# Reading the interface of a minibinder for a DUF4440 protein

The starting design is a helical minibinder of 91 residues, set against a DUF4440 domain-containing protein from Sphingomonadaceae.

Target sequence: MMRAIGWLALSLMSLPGAVAAAPDPVAAVMRQSAAGWNAGDLDRFMTIYADDATFVVDKGLIRGKAAIAAHYRPSFVGKGAAGANKRGRLSFQFLGTRVIDARHRLLWARWTLTGDRIESGMTTLLFERRPAGWRIVSDHSS

Starting binder sequence: SRERLIFLITLLFNTAVDMIEEAGLKNAEELKREAQQYAQNLIKLSGTMSAEDMKKILYEFMKEVDAMLGISKNQKKTLKIIAKAIIKELD

Backbone model:
């Protein structure tokens, strides 16, 4: 098998013992949502939002999943590789979570869009456990 | 800056692992954990390694990206964009 991870092997030569972070269930749904964004699939990206979610942006408060989708829709109009490069690949660096109760978690992360430019910002997300899984009910991203 | 260098190195490894995970590899969670540890150790080495040695590592990384199977040409471009941003930050 090709050593496609040769740079990881080089890093291993310098490592003391590894430290692992336990997975958080809301981090998994964040990664699933990013996969939708990265596939150019707005509907998949939006699955993470509750129907009644709110989203705070610089100019105010957006109410409801449909309005949040409309906010993001311009990022999805470009096609092919050029559209993907202009939209940028979405990734998260998870900074932490806080359990509020059995049905609510806060998550903090840095978001990054990598494409024609590298842009990044921060997000605070309140998740609520719904029958279909964890969903964002409040999003503040800057 | 040192802060931006750390950010870009972390971005490189997390992005690579996310792409491997998207390719359907069964151990993607373990690879992501290992990549995060690798990023931390590479950040340490950047404090003792010359900028030119770091650049050599990043040029070799970009060659290996070109040879990777299972990721698209656009995904390879994304990884190289980040590697080039790190090289620029070392200047």

The binder's first and fourth helices lie across the target's strands. From helix 1, F7 rests on target R110, I118 and S120, and L11 on target T112. Farther along, binder M19 leans on target R89, with which binder E22 forms a salt bridge. From helix 4, T78 meets target R89 and T114, I81 meets target I118, and I82 meets target T114. Binder F13 (helix 1) and F61 (helix 3) touch W7, in a target helix.

All structures here come from a model, and every effect on binding is predicted by scoring them, with nothing measured. Each step makes one or more substitutions in the baseline, the best binder so far, and is compared with it.

## Step 1: N14I

What happens when isoleucine replaces the asparagine at position 14, in helix 1?

Predicted binding is stronger, and N14I enters the baseline. The asparagine only grazes target F92, whereas the isoleucine, in a shifted pose, packs against both F92 and Q93. A branched hydrocarbon probably suits this stretch of strand because it can be buried without the cost of stripping water from an amide.

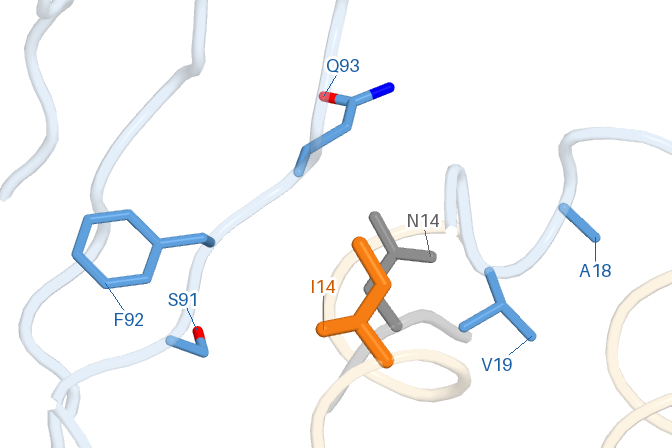
N14I, with the old side chain in gray, the new one in orange, and target residues including S91, F92 and Q93 in blue. Each close-up shows one of several predicted models, with close polar atoms joined by dashes; the description keeps to bonds found in a majority of the models.

## Step 2: N41R+I82F

How does the binder fare with an arginine in helix 2 and a phenylalanine in helix 4?

It scores far below the baseline, and neither substitution is kept. Beforehand, binder N41 has no stable contact and I82 rests on target T114. Afterward, the model cannot place the binder with confidence, so there are no new contacts to interpret. Both side chains grow and crowding is plausible, but either could be responsible.

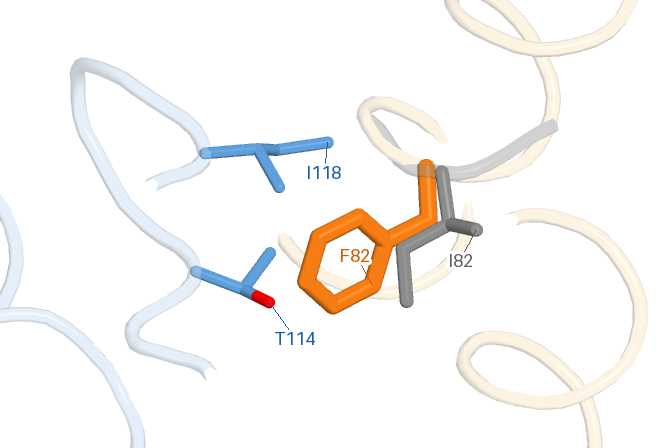
I82F beside target T114 and I118, with the variant laid onto the earlier design's pose.

## Step 3: F7E+Q40Y

What follows from trading an aromatic ring for an acid in helix 1 while adding a tyrosine to helix 2?

The pair is predicted to be damaging and is dropped. Binder F7 spans target R110, I118 and S120, while glutamate reaches only R110, through a salt bridge. As the pose shifts, binder position 40 moves from target S14 to P16. An ion pair may be poor compensation for the ring's broad coverage, though this step cannot separate the two substitutions.

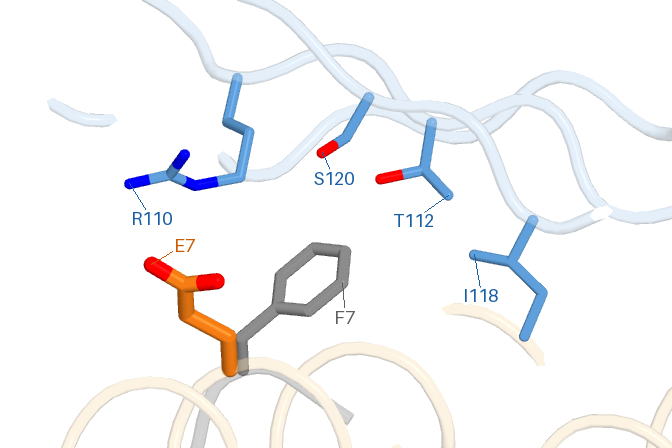
F7E with target R110, T112, I118 and S120.

## Step 4: I14Y

How does tyrosine compare with isoleucine at binder position 14?

By the model, this variant is less likely to bind, so isoleucine stays. Tyrosine keeps the contact with target Q93 but gives up F92, and the repositioned binder also loses the contact between its T10 and target Q93. Together with step 1, this suggests a site suited to a compact nonpolar side chain over either an amide or a long aromatic group.

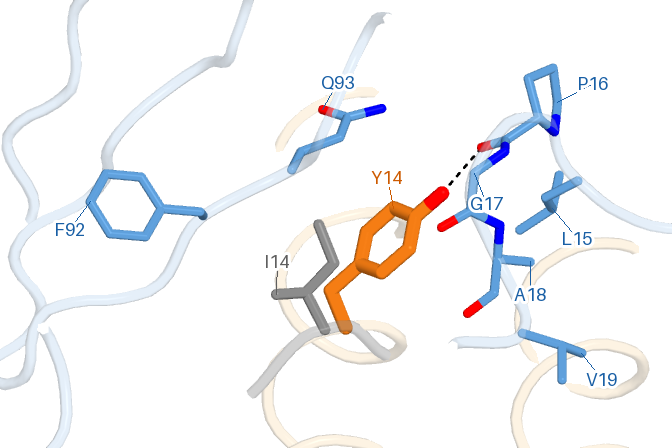
I14Y with target F92, Q93 and the loop from L15 to V19.

## Step 5: T78H

What does a histidine do in place of the threonine at position 78, in helix 4?

Predicted binding is weaker, and the baseline stands. Threonine sits against target T114, while histidine instead lies on target R89 and hydrogen-bonds to N85. The pose changes too, bringing binder I81 onto target T114 and taking binder T10 off target Q93. The ring may fit beside T114 less well than a small branched side chain, despite its new hydrogen bond.

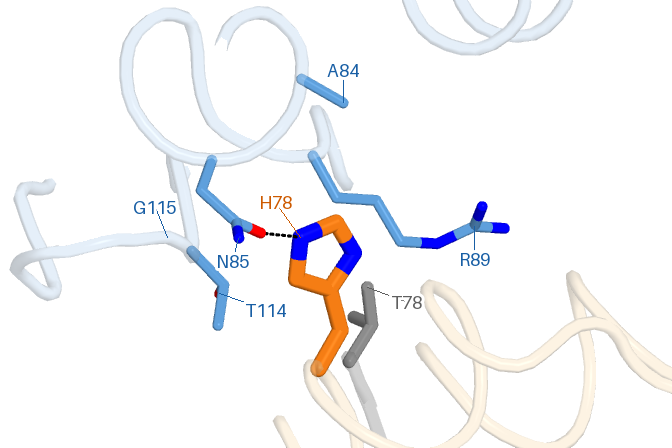
T78H among target A84, N85, R89, T114 and G115.

## Step 6: Q75D

And if glutamine 75, also in helix 4, becomes aspartate?

The variant scores above the baseline and replaces it. Glutamine has no lasting partner, but aspartate forms a salt bridge with target R89. In the adjusted pose, binder E22 gains target A35 and binder N74 hydrogen-bonds to target N85, while binder F7 and L11 slip off target I118. Arginine can engage several acidic groups at once, so the added charge pairing is a likely source of the gain.

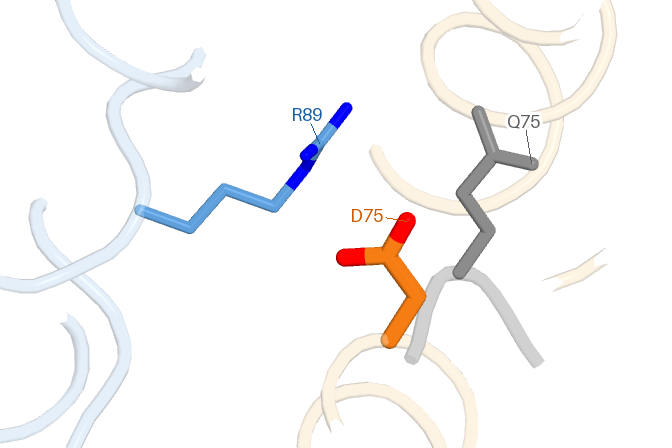
Q75D next to target R89.

## Step 7: D18T

What is the effect of exchanging aspartate 18, in helix 1, for threonine?

D18T is predicted to be severely damaging and is discarded. The aspartate only brushes target R89 and S91, and the threonine actually gains a hydrogen bond to R89 as the pose moves. Contacts alone do not explain the loss. One possibility is that negative charge near this arginine matters even without close contact.

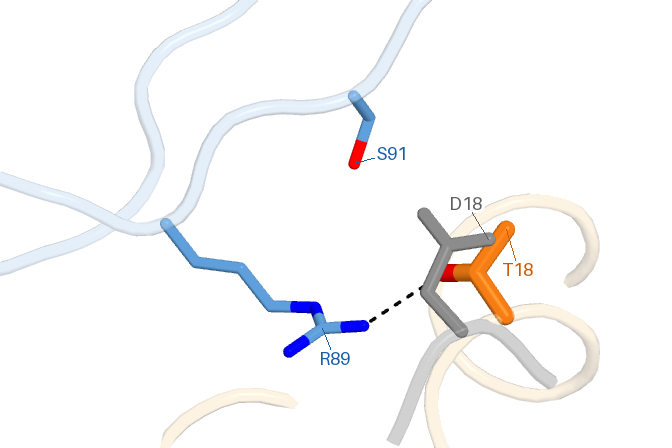
D18T with target R89 and S91.

## Step 8: F13L

Does it matter whether position 13, in helix 1, carries phenylalanine or leucine?

The two score about level, and the baseline keeps phenylalanine. Its ring touches target W7, whereas leucine finds no consistent partner. With the shift in pose, binder L11 regains target I118 and binder E22 leaves target A35. These changes may offset one another, or the contact with W7 may be worth little from this position.

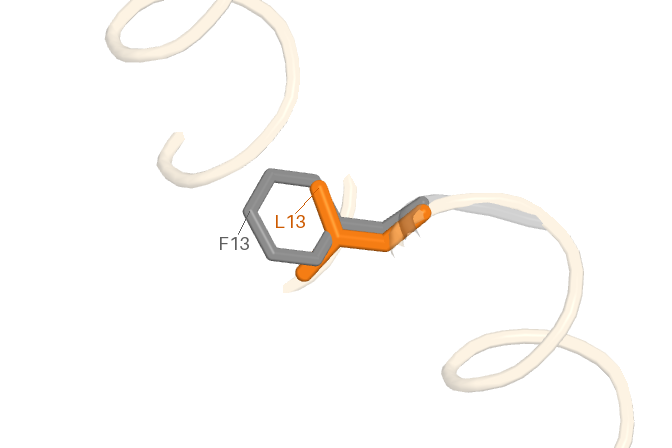
F13L, with the old binder laid onto the new pose and no target residue near enough to draw.

## Step 9: Q37I

What comes of replacing glutamine 37, in helix 2, with isoleucine?

Predicted binding is essentially unchanged, and Q37I is not carried forward. Glutamine holds no steady contact here, and isoleucine just skims target L15 in an altered pose. So light a touch probably buries too little nonpolar surface to count.

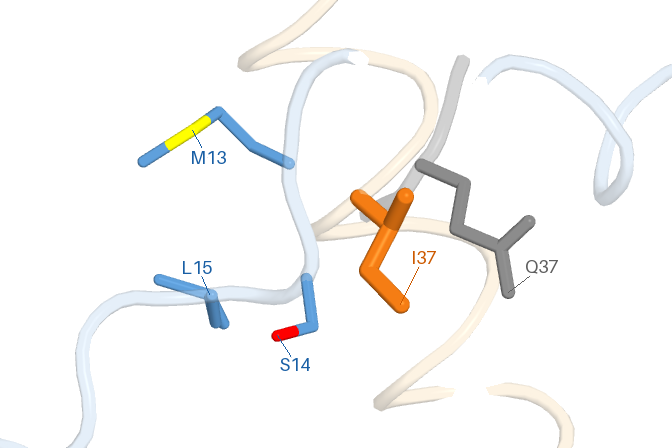
Q37I near target M13, S14 and L15, with the old binder laid onto the new pose.

## Step 10: Q40Y

How does the helix 2 tyrosine from step 3 behave on its own?

It is predicted to be tolerated, with no advantage, so glutamine remains. The pose moves, but neither side chain engages the target consistently. This points to F7E as the likelier cause of the loss in step 3, although the baseline has changed since then.

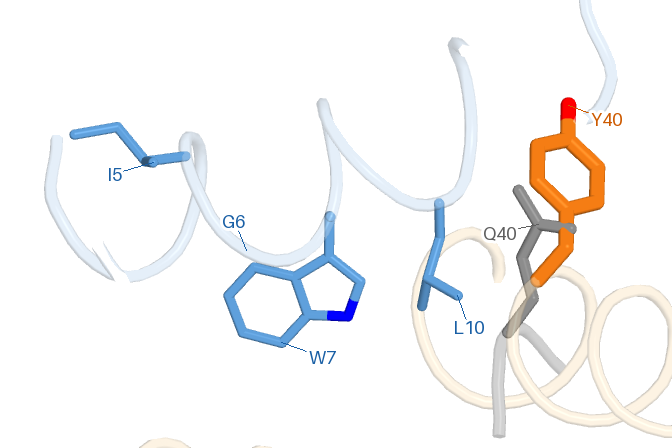
Q40Y with target I5, G6, W7 and L10.

## Step 11: M19I+L69E

What happens with isoleucine for methionine in helix 1 and glutamate for leucine in a binder loop?

The model rates this variant more likely to bind, and both substitutions join the baseline. Binder position 19 lies against target R89 before and after, and position 69 has no stable contact in either form. The pose shifts, and binder N74 loses its hydrogen bond to target N85. These contacts do not account for the gain. A less flexible side chain beside the arginine or extra negative charge could help, but neither is tested alone.

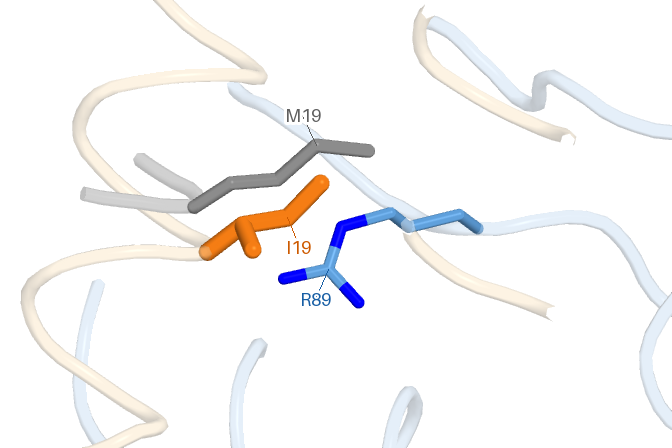
M19I beside target R89.

## Step 12: Q40E

How does the design respond to an acid at position 40, in helix 2?

Q40E scores on a par with the baseline and is not adopted. Glutamine now rests on target S11, while glutamate just reaches target L15 in a shifted pose that also brings binder L11 onto target I118. Position 40 changes partners from pose to pose and seems to contribute little.

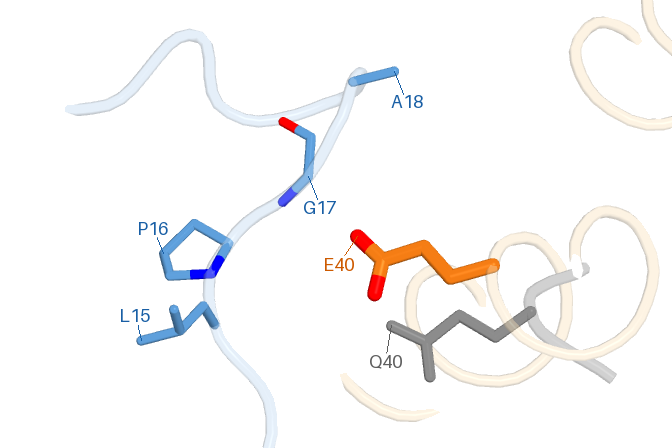
Q40E by the target loop from L15 to A18, with the old binder laid onto the new pose.

## Step 13: F13G+T78I

What results from removing the side chain at position 13, in helix 1, and placing isoleucine at position 78, in helix 4?

The combination is predicted to be advantageous and becomes the baseline. By now binder F13 has no steady contact, and glycine makes none either. Isoleucine covers target R89 and T114 as threonine does, keeping the branched shape with more hydrocarbon. In the new pose, binder E34 in helix 2 packs against and hydrogen-bonds to target W7, and makes a backbone hydrogen bond with target S11. Losing the ring may let that target helix settle differently, or isoleucine may pack better, so the credit belongs to the pair.

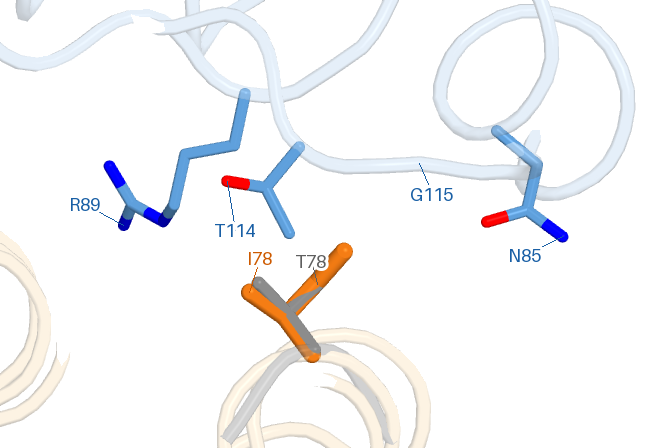
T78I with target N85, R89, T114 and G115, with the old binder laid onto the new pose.

## Step 14: K44S+I57V

What if two side chains are shortened, a lysine in helix 2 and an isoleucine in helix 3?

Predicted binding stays about the same, and the baseline is retained. Serine preserves the lysine's contact with target L15 but not its hydrogen bond to the backbone of P16. Valine gives up target I5 and only grazes L10. Binder N41 moves from target L15 to M13, and binder E34 loses its backbone hydrogen bond with target S11. The contacts in this region appear to be exchangeable at little cost.

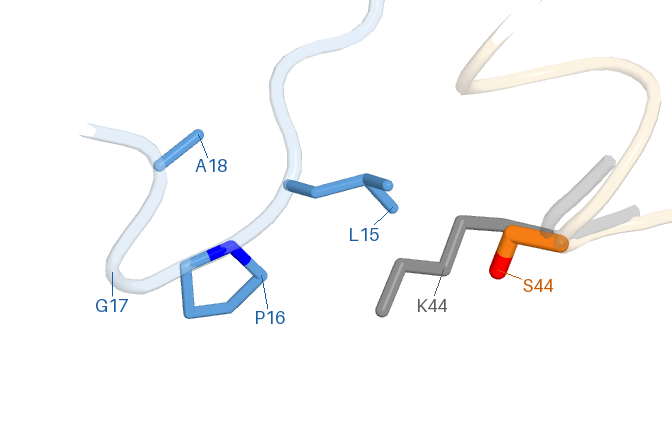
K44S alongside target L15, P16, G17 and A18.

## Step 15: Q37S

How does a small polar residue fare at position 37, in helix 2?

Serine is predicted to be neutral, so glutamine stays. Both touch target S11, and the other contacts hold. With step 9, this suggests that the position is fairly indifferent to size and polarity.

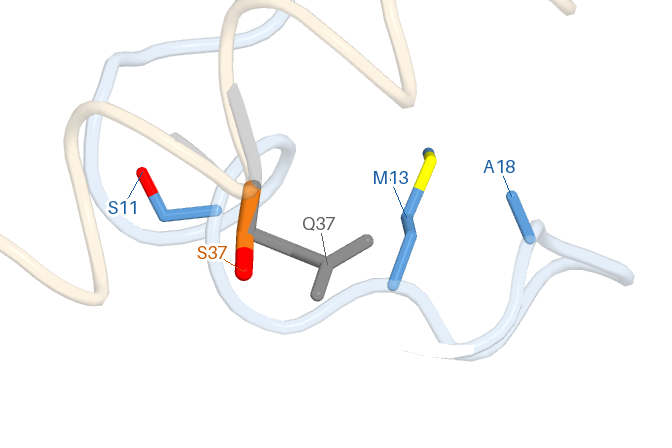
Q37S with target S11, M13 and A18.

## Step 16: E22N

What happens when glutamate 22, in helix 1, becomes a shorter, neutral asparagine?

Predicted binding is far weaker, and E22N is rejected. Glutamate packs against target A35, hydrogen-bonds to N38 and forms a salt bridge with R89, whereas asparagine scarcely reaches R89. Binder I19 and D75 lose their hold on that arginine too. Elsewhere, binder Y38 gains contact with target S11 as binder E34 loses its backbone hydrogen bond there. The glutamate seems to hold the arginine in place for its other partners.

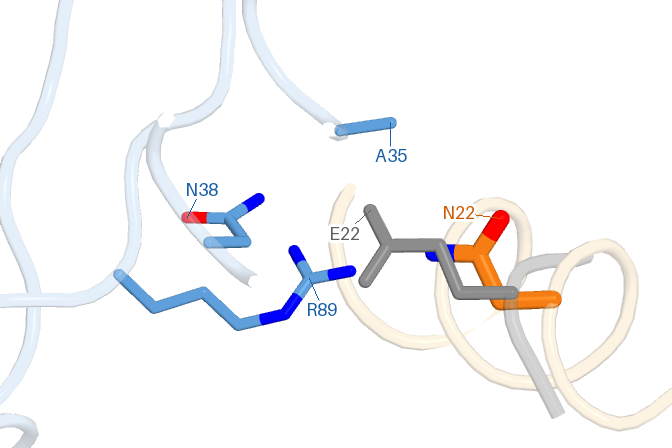
E22N with target A35, N38 and R89.

## Step 17: E22L

And what does a nonpolar leucine do at the same position?

It scores far below the baseline, which keeps its glutamate. Leucine loses target A35 and N38 and makes only glancing contact with R89, from which binder I19 and D75 again separate. Binder D18 picks up a salt bridge to the arginine, evidently without making up the loss. Since both an amide and a hydrocarbon fall short, the site probably needs glutamate's charge, and perhaps its reach.

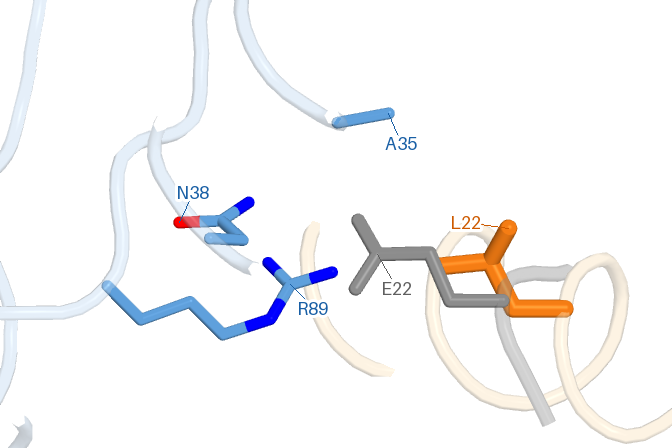
E22L with target A35, N38 and R89.

## Step 18: L11Y+K56I

What is the effect of tyrosine for leucine in helix 1, together with isoleucine for lysine in helix 3?

By the model, the variant is much less likely to bind, and both substitutions are dropped. In the baseline, binder L11 nestles against target T112 and I118, while binder K56 only brushes target A4. The variant has no reliable pose. A tyrosine too bulky for the leucine's place is a reasonable guess, but K56I cannot be excluded.

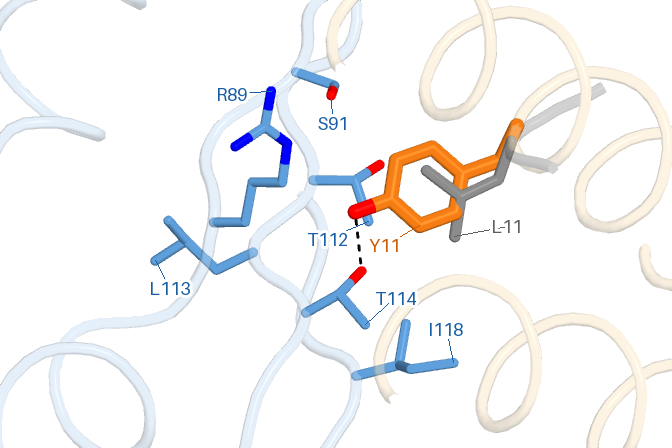
L11Y among target residues including S91, T112, T114 and I118.

## Step 19: L8I

Does moving a side-chain branch matter at position 8, in helix 1?

L8I is predicted to be damaging, so leucine stays. Its light contact with target I118 disappears, and neighboring binder F7 loses I118 as well. At target S11, binder Y38 gains a contact and binder E34 loses its backbone hydrogen bond. Branching closer to the backbone may disturb how this end of the helix sits on the strands.

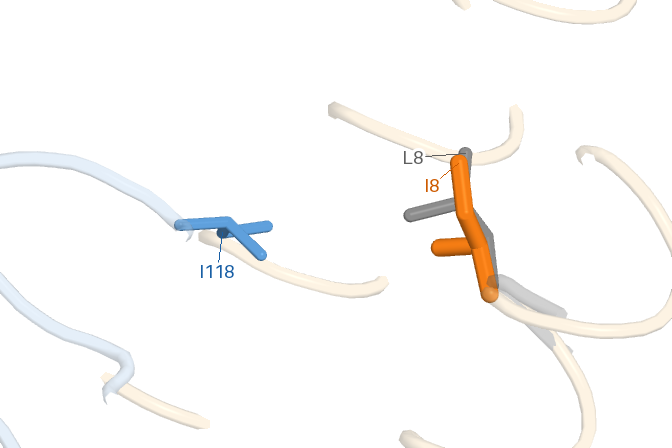
L8I beside target I118.

## The best design and what the target wants

The best design is the baseline set in step 13. It carries F13G+N14I+M19I+L69E+Q75D+T78I, scores far above the start and has a confidently predicted interface.

Final binder sequence: SRERLIFLITLLGITAVDIIEEAGLKNAEELKREAQQYAQNLIKLSGTMSAEDMKKILYEFMKEVDAMEGISKNDKKILKIIAKAIIKELD

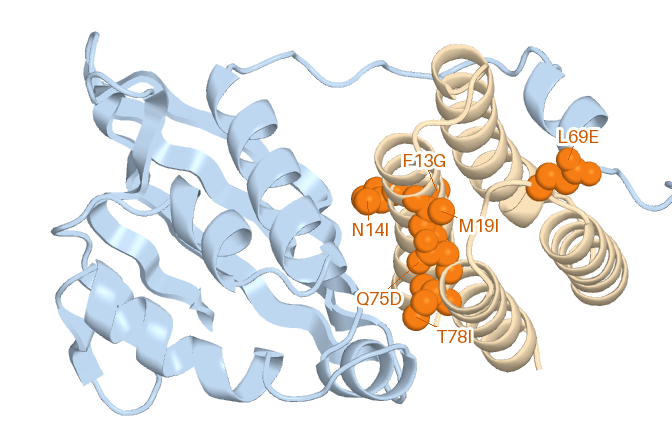
The whole final complex, with the target in pale blue, the binder in pale orange and the side chains that differ from the start as orange spheres.

The predictions favor surrounding target R89 with acids and nonpolar packing. Binder E22 and D75 supply salt bridges, D18 lies nearby, and I19 and I78 rest against the arginine. Every neutral replacement tried at binder position 18 or 22 brings a large predicted loss.

On the target's strands, the model prefers nonpolar side chains of well-matched shape: binder I14 on target F92 and Q93, and probably an aromatic ring at binder position 7, over target R110, I118 and S120. Binder L11, I78, I81 and I82 cover target T112, T114 and I118, and leucine is favored over isoleucine at binder position 8. The predictions argue against tyrosine at binder position 14 and histidine at 78. Rings at 11 and 82 are suspect too, though each is tested only alongside another substitution.

Binder helices 2 and 3 meet the target's N-terminal segment, with binder E34, Y38, F61 and E64 gathered around target W7, but those four are never varied. The changes tried at binder positions 37, 40, 44 and 57 offer no predicted gain. The clearest preferences are to keep negative charge around target R89 and to avoid trading close nonpolar packing on the strands for an isolated polar contact.